Substitutions in a minibinder against an NlpC/P60 domain-containing protein

The starting design is a helical minibinder of 65 residues that lays its second and third helices against an NlpC/P60 domain-containing protein from Candidatus Vogelbacteria.

Target sequence: MAKIKTKKLKVKPLTLDTLLTVVEKSVGTKMFQTIYAEVDGQKKDITRAGDLSCAFFVSGVLSMFGLVDRLHSTVTGTVKALEIAGWKKTKNLEPGAVIVWGPSVDGSFTHDHLGFYLGAEEAVSNIWQKHVPGKHYYTFAKTGSGKYRPILAIYRHSKLK

Starting design: DKFEKKAMKIFQEYWKLVKKNEVNEEVYKSFEQLKLKVAKSGNKDLDLLATIFFWLIAKKYEENQ

The binder's third helix makes most of the contact. Its Leu48, Ile52 and Trp55 cover a largely nonpolar patch that includes target Val22, Met31, Met64 and Phe65, while its Asp47 forms a salt bridge with target Lys25. Further along, binder Tyr28 and Tyr61 rest on a target loop at Leu9 and Val11.

All structures and binding changes described here are computational predictions, not laboratory observations. Each variant makes substitutions in the best binder so far, called the baseline, and is compared with it.

1. What happens to binding when the binder carries asparagine in place of Asp47 and leucine in place of Ala58? It is predicted to deteriorate, so the baseline stays. Asp47 pairs with target Lys25 and Ala58 sits against target Pro13, but the variant cannot be placed reliably on the target. Asparagine lacks the charge for a salt bridge, and leucine may crowd the proline; either could be responsible.

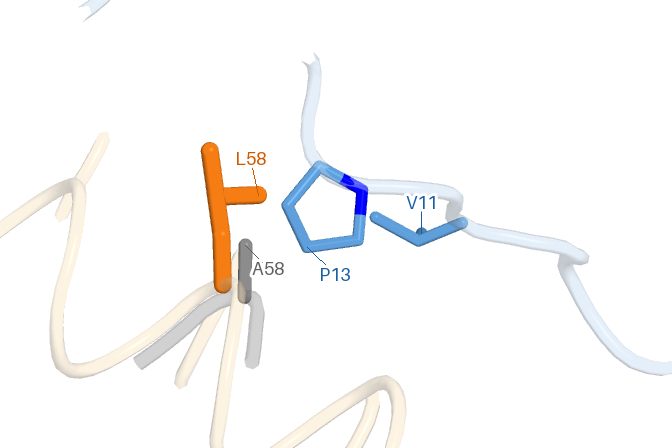
Leucine in place of Ala58 beside target Val11 and Pro13, with the old side chain gray, the new one orange and the target's residues blue. Dashes in these pictures mark polar contacts in a single prediction; only those that persist from model to model count as bonds in the text.

2. Is binding diminished with glutamate in place of Lys44? Yes, the prediction is for weaker binding, and the variant is dropped. Lys44 only grazes target Val27, yet reversing its charge leaves no dependable model of the complex. So slight a contact does not explain the loss.

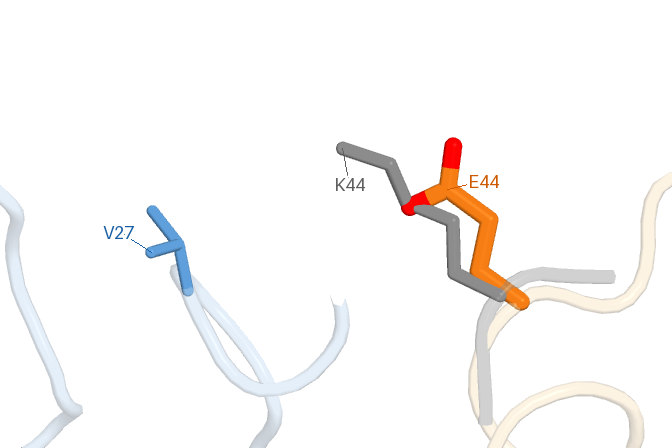
Glutamate in place of Lys44, with target Val27.

3. What is the expected outcome of isoleucine in place of Tyr28 and phenylalanine in place of Leu48? Binding is likely impaired, and neither is kept. Tyr28 lies on target Leu9 and Val11, while Leu48 nestles among target Val22, Lys25, Ser26, Thr29 and Met31. The variant's position is uncertain, but isoleucine may fall short of the loop, or the rigid phenyl ring may fit poorly where leucine sits.

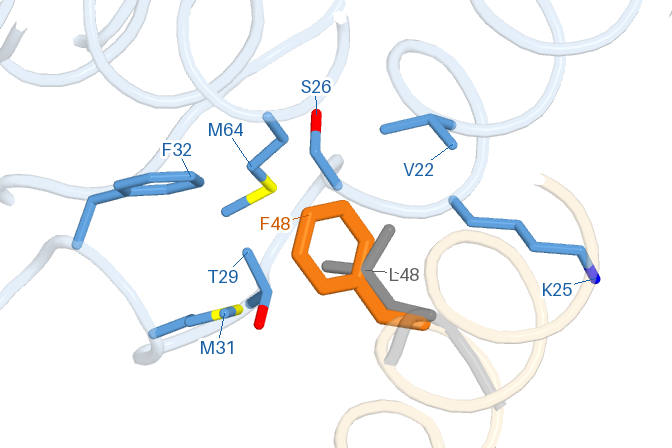
Phenylalanine in place of Leu48, among target residues including Val22, Lys25 and Met31.

4. Would phenylalanine in place of Leu56 and valine in place of Ala58 make the binder better? Yes, by a large predicted margin, and this variant becomes the baseline. Val58 keeps the contact with target Pro13 and also reaches target Val11, while Phe56, like the leucine, only brushes target Met64. Elsewhere, binder Asp45 gains packing against target Thr29 and a hydrogen bond to the backbone of target Lys30, and binder Thr51 gains a hydrogen bond to target Lys25. The larger nonpolar side chains may seat the whole helix better, though their contributions cannot be separated.

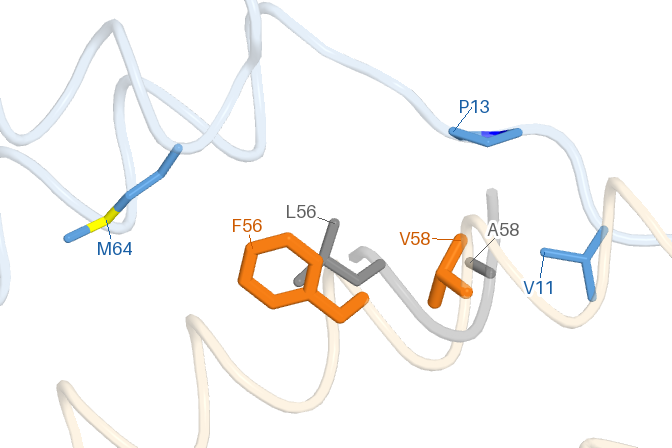
Valine in place of Ala58 and phenylalanine in place of Leu56, with target Val11, Pro13 and Met64.

5. What does glutamate in place of Asp45 do to affinity? It lowers the computed affinity, so aspartate stays. Both side chains lie against target Thr29 and hydrogen-bond to the backbone of target Lys30. Glutamate offers the same charge on a longer, more flexible arm, but the unchanged contacts do not account for the decline.

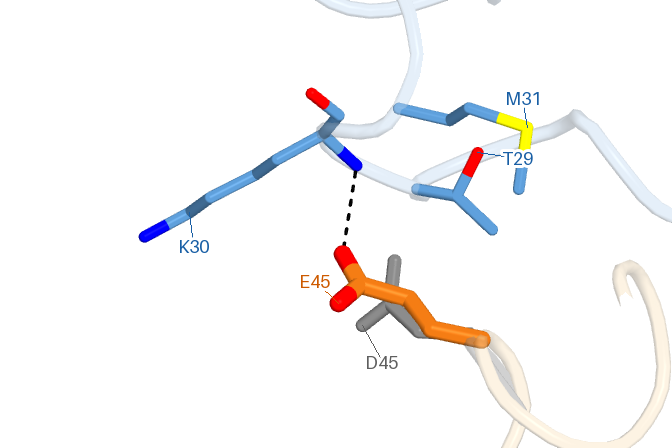
Glutamate in place of Asp45, with target Thr29, Lys30 and Met31.

6. Does valine in place of Tyr28 do anything to binding at all? Yes, it greatly weakens predicted binding and is discarded. Tyrosine covers target Leu9 and Val11, whereas the valine variant finds no convincing fit on the target. Since this substitution comes alone, it suggests that a short, branched side chain cannot supply the reach and broad surface of the ring.

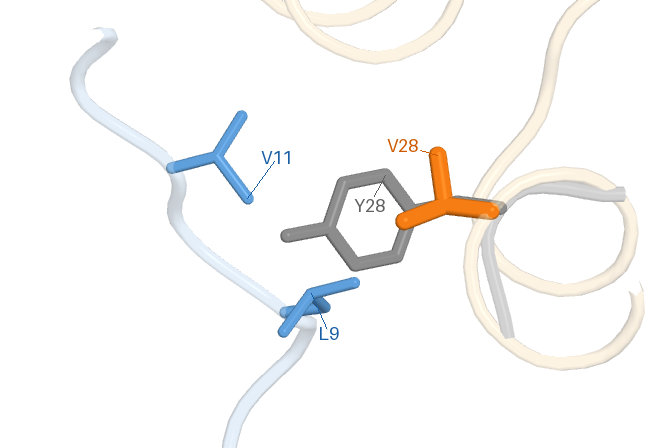
Valine in place of Tyr28, with target Leu9 and Val11.

7. What happens to binding with glutamine in place of Leu49? It is predicted to improve greatly, and Gln49 joins the baseline. Old and new side chains alike only skim target Met31, so the contacts leave the gain unexplained. One possibility is that a polar side chain is better suited to this spot on the fringe of the interface.

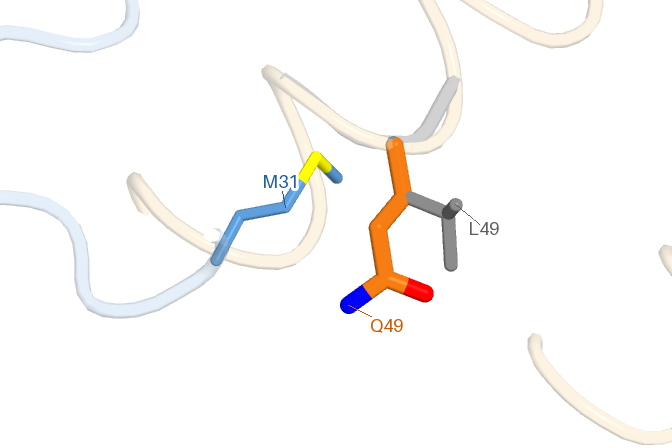
Glutamine in place of Leu49, with target Met31.

8. Is binding diminished when this baseline takes glutamate in place of Asp45? No, predicted binding is about the same, and the baseline stands. Packing against target Thr29 and the hydrogen bond to the backbone of target Lys30 both persist. The penalty seen in variant 5 is absent, so the effect may depend on the rest of the binder.

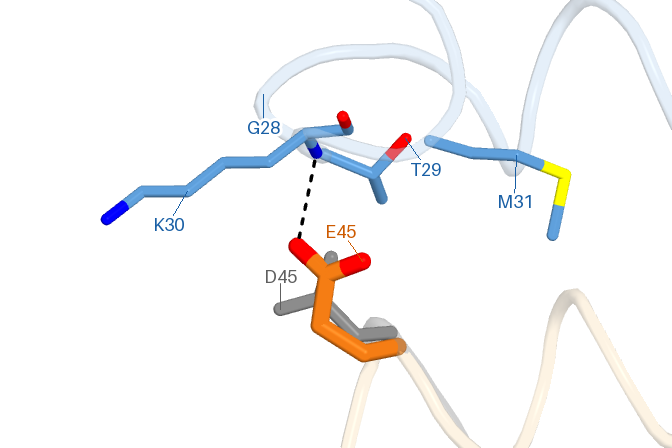
Glutamate in place of Asp45, beside the target stretch from Gly28 to Met31.

9. How is a variant with phenylalanine in place of Lys44 and threonine in place of Asp47 expected to compare? Its predicted binding is far worse, and it is set aside. In the baseline, Lys44 lightly touches target Thr29, and Asp47 both lies against target Lys25 and forms a salt bridge with it. No trustworthy arrangement emerges for the variant. Losing the charge pair is a plausible cause, but variant 2 shows that replacing Lys44 alone can also hurt.

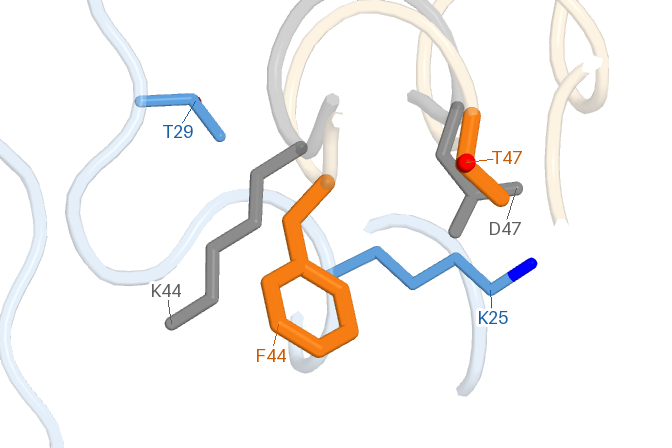
Phenylalanine in place of Lys44 and threonine in place of Asp47, overlaid on the baseline's pose, with target Lys25 and Thr29.

10. Would aspartate in place of both Thr51 and Lys59 make the binder better? Probably not; it looks far worse in the prediction and is not kept. Thr51 touches and hydrogen-bonds to target Lys25, and Lys59 rests on target Pro13; the variant's contacts cannot be assigned with confidence. Although aspartate might be expected to attract the target lysine, it offers little nonpolar surface and is poorly suited to helices, which could matter at either position.

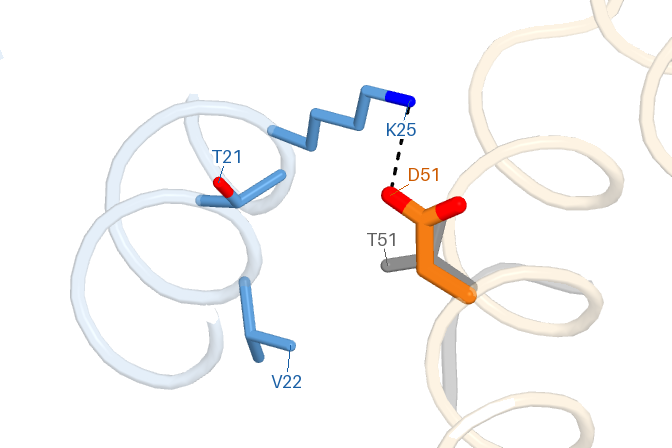
Aspartate in place of Thr51, with target Thr21, Val22 and Lys25.

11. What does phenylalanine in place of Leu34 do to affinity? Nothing meaningful; modelled affinity holds steady, and leucine is retained. Neither side chain makes a lasting contact with the target from this position on the second helix, which probably explains why the extra bulk matters so little.

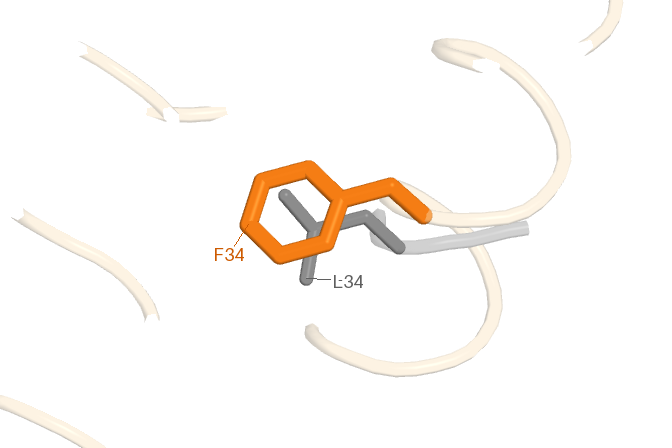
Phenylalanine in place of Leu34, with no target residue near enough to be drawn.

12. Do arginine in place of Lys35 and tryptophan in place of Leu48 affect binding at all? Yes, they are predicted to weaken it, and both are dropped. Arginine, like lysine, holds a positive charge near target Lys25. Trp48 keeps most of leucine's partners, loses target Thr29, reaches target Phe32 and Met64, and hydrogen-bonds to the backbone of target Val22. Meanwhile, binder Ile52 trades target Val22 and Met31 for Phe65, and binder Trp55 picks up target Leu14. The bulky ring may gain its contacts at the expense of Ile52, although arginine could share the blame.

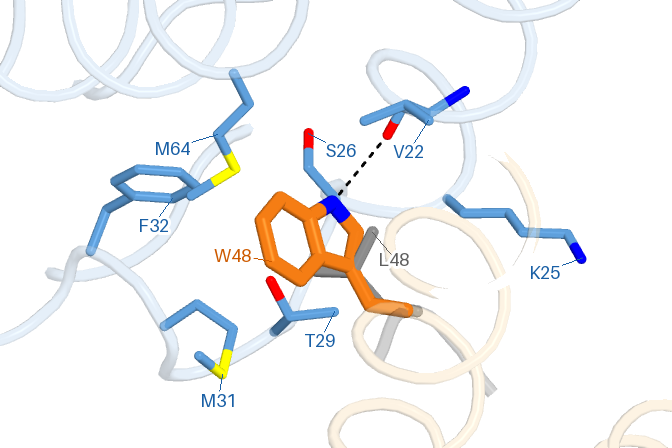
Tryptophan in place of Leu48, among target residues including Val22, Thr29, Phe32 and Met64.

13. What happens to binding with leucine in place of Lys29 and alanine in place of Val58? It is predicted to improve, making this the new baseline. Binder position 29 only brushes target Leu9 before and after. Val58 by now packs against just target Pro13, and alanine does the same. The contacts do not explain the gain, though both new residues favor helices. The return to alanine suggests that valine is not needed to preserve the advance made in variant 4.

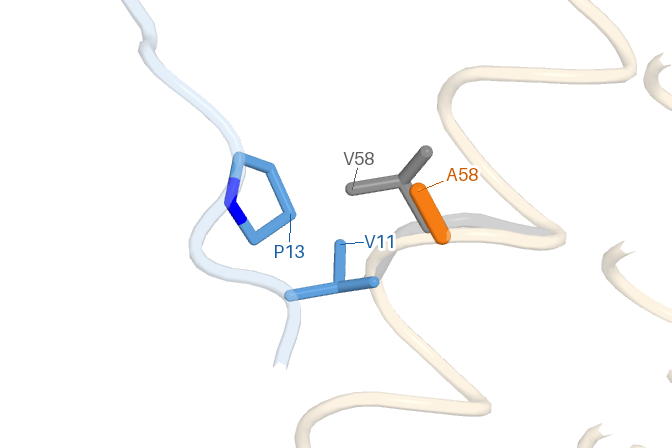
Alanine in place of Val58, with target Val11 and Pro13.

14. Is binding diminished by glutamate in place of Asp45 in the new baseline? No, computed binding is roughly level, and aspartate remains. Glutamate keeps the contact with target Thr29 and the backbone hydrogen bond to target Lys30, and now also packs against that lysine. Binder Thr51 loses its packing against target Lys25, so the small changes may cancel.

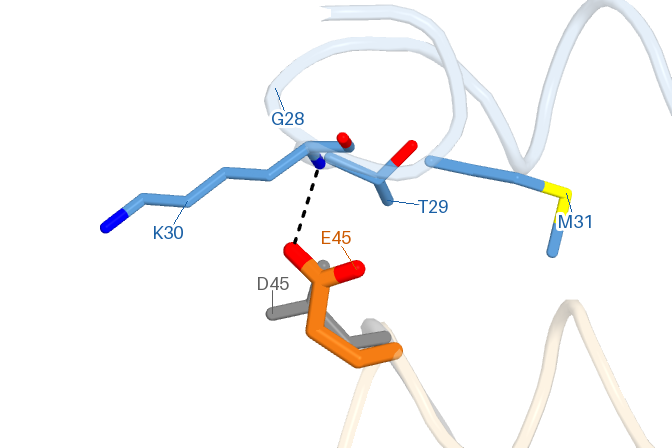
Glutamate in place of Asp45, with target Gly28, Thr29, Lys30 and Met31.

15. What is expected of tyrosine in place of Ile52 and tryptophan in place of Tyr61? Binding is expected to be impaired, so the baseline is unchanged. Ile52 touches target Val22, Met31 and Met64, of which tyrosine keeps only Met64. Trp61 stays on target Val11 but gives up both the packing and the backbone hydrogen bond at target Leu9. Binder Gln65 now bonds to that backbone, and binder Trp55 reaches target Met64. However, binder Lys44 loses a hydrogen bond to the backbone of target Val27, and binder Thr51 no longer lies against target Lys25. Both larger side chains seem to fit less snugly, and either could cause the decline.

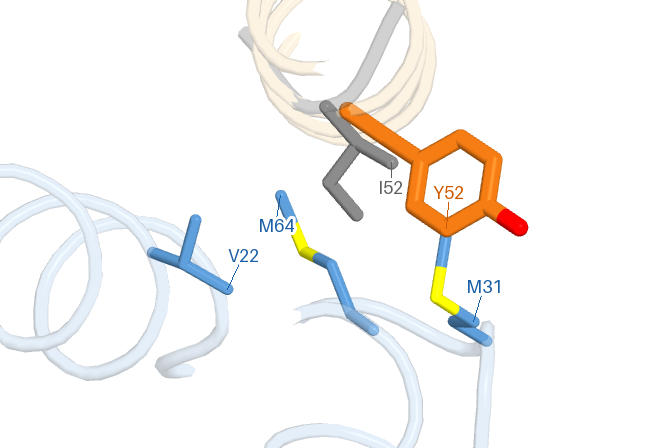
Tyrosine in place of Ile52, with target Val22, Met31 and Met64.

16. Would lysine in place of Leu17 and glutamate in place of Asp45 make the binder better? Probably not; predicted binding looks unchanged, and neither is adopted. Position 17, on the binder's first helix, has no consistent target contact with either side chain. Glutamate preserves aspartate's contacts and adds packing against target Lys30, apparently without benefit.

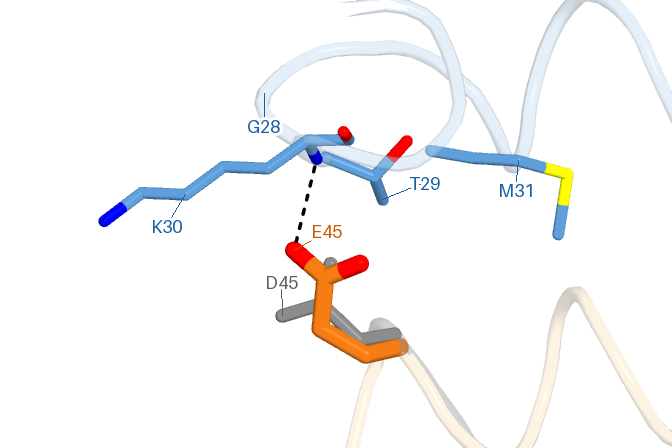
Glutamate in place of Asp45, near target Thr29, Lys30 and Met31.

17. What do lysine in place of Leu36 and glutamate in place of Asp45 do to affinity? Computed affinity stays about the same, and the baseline is kept. Neither leucine nor lysine at binder position 36 steadily engages the target. Glutamate again touches target Thr29, bonds to the backbone of target Lys30 and adds packing there, which suggests that the two acids do much the same job.

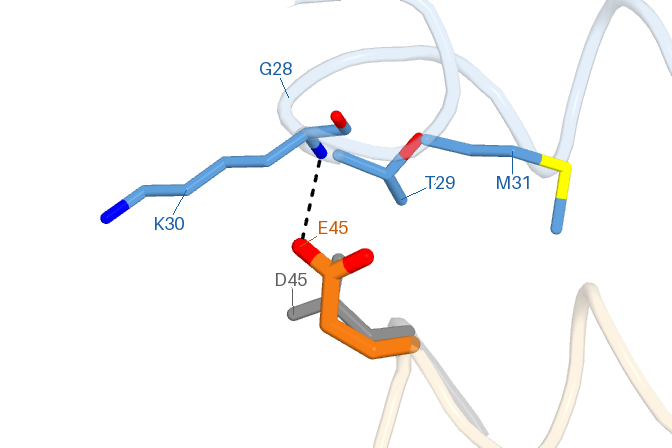
Glutamate in place of Asp45, alongside target Gly28 through Met31.

The best design overall is variant 13, which has a confidently modelled interface and is predicted to bind far better than the starting design. It carries leucine in place of Lys29, glutamine in place of Leu49 and phenylalanine in place of Leu56.

Final design: DKFEKKAMKIFQEYWKLVKKNEVNEEVYLSFEQLKLKVAKSGNKDLDLQATIFFWFIAKKYEENQ

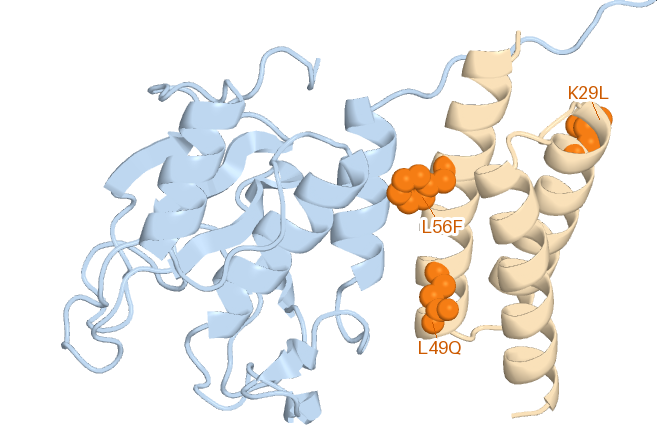
The whole final complex, with the target pale blue, the binder pale orange and the side chains that differ from the start shown as orange spheres.

Against this target, the predictions favor a nonpolar helix face with medium-sized aliphatic side chains at its center. Binder Leu48 and Ile52 cover the patch around target Val22 and Met31. Beside them, binder Trp55 spans target Pro13, Thr15, Thr18 and Phe65, and binder Phe56 rests on target Met64. At the target's Leu9 to Pro13 loop, the favored binder has tyrosines at 28 and 61, with the clearest evidence for Tyr28, and alanine is enough at 58.

Around this core, the predictions favor keeping binder Asp47 and Thr51 as polar partners for target Lys25, Lys44 by the backbone of target Val27, and an acid at 45 for the backbone of target Lys30, where glutamate offers no advantage over aspartate. They also favor glutamine over leucine at binder position 49, despite its slight contact. They argue against valine at binder position 28 and glutamate at 44. Less certainly, because these substitutions come paired with others, they also argue against aromatic rings at 48 or 52, tryptophan at 61, leucine at 58, aspartate at 51 or 59, and removing the charge at 47.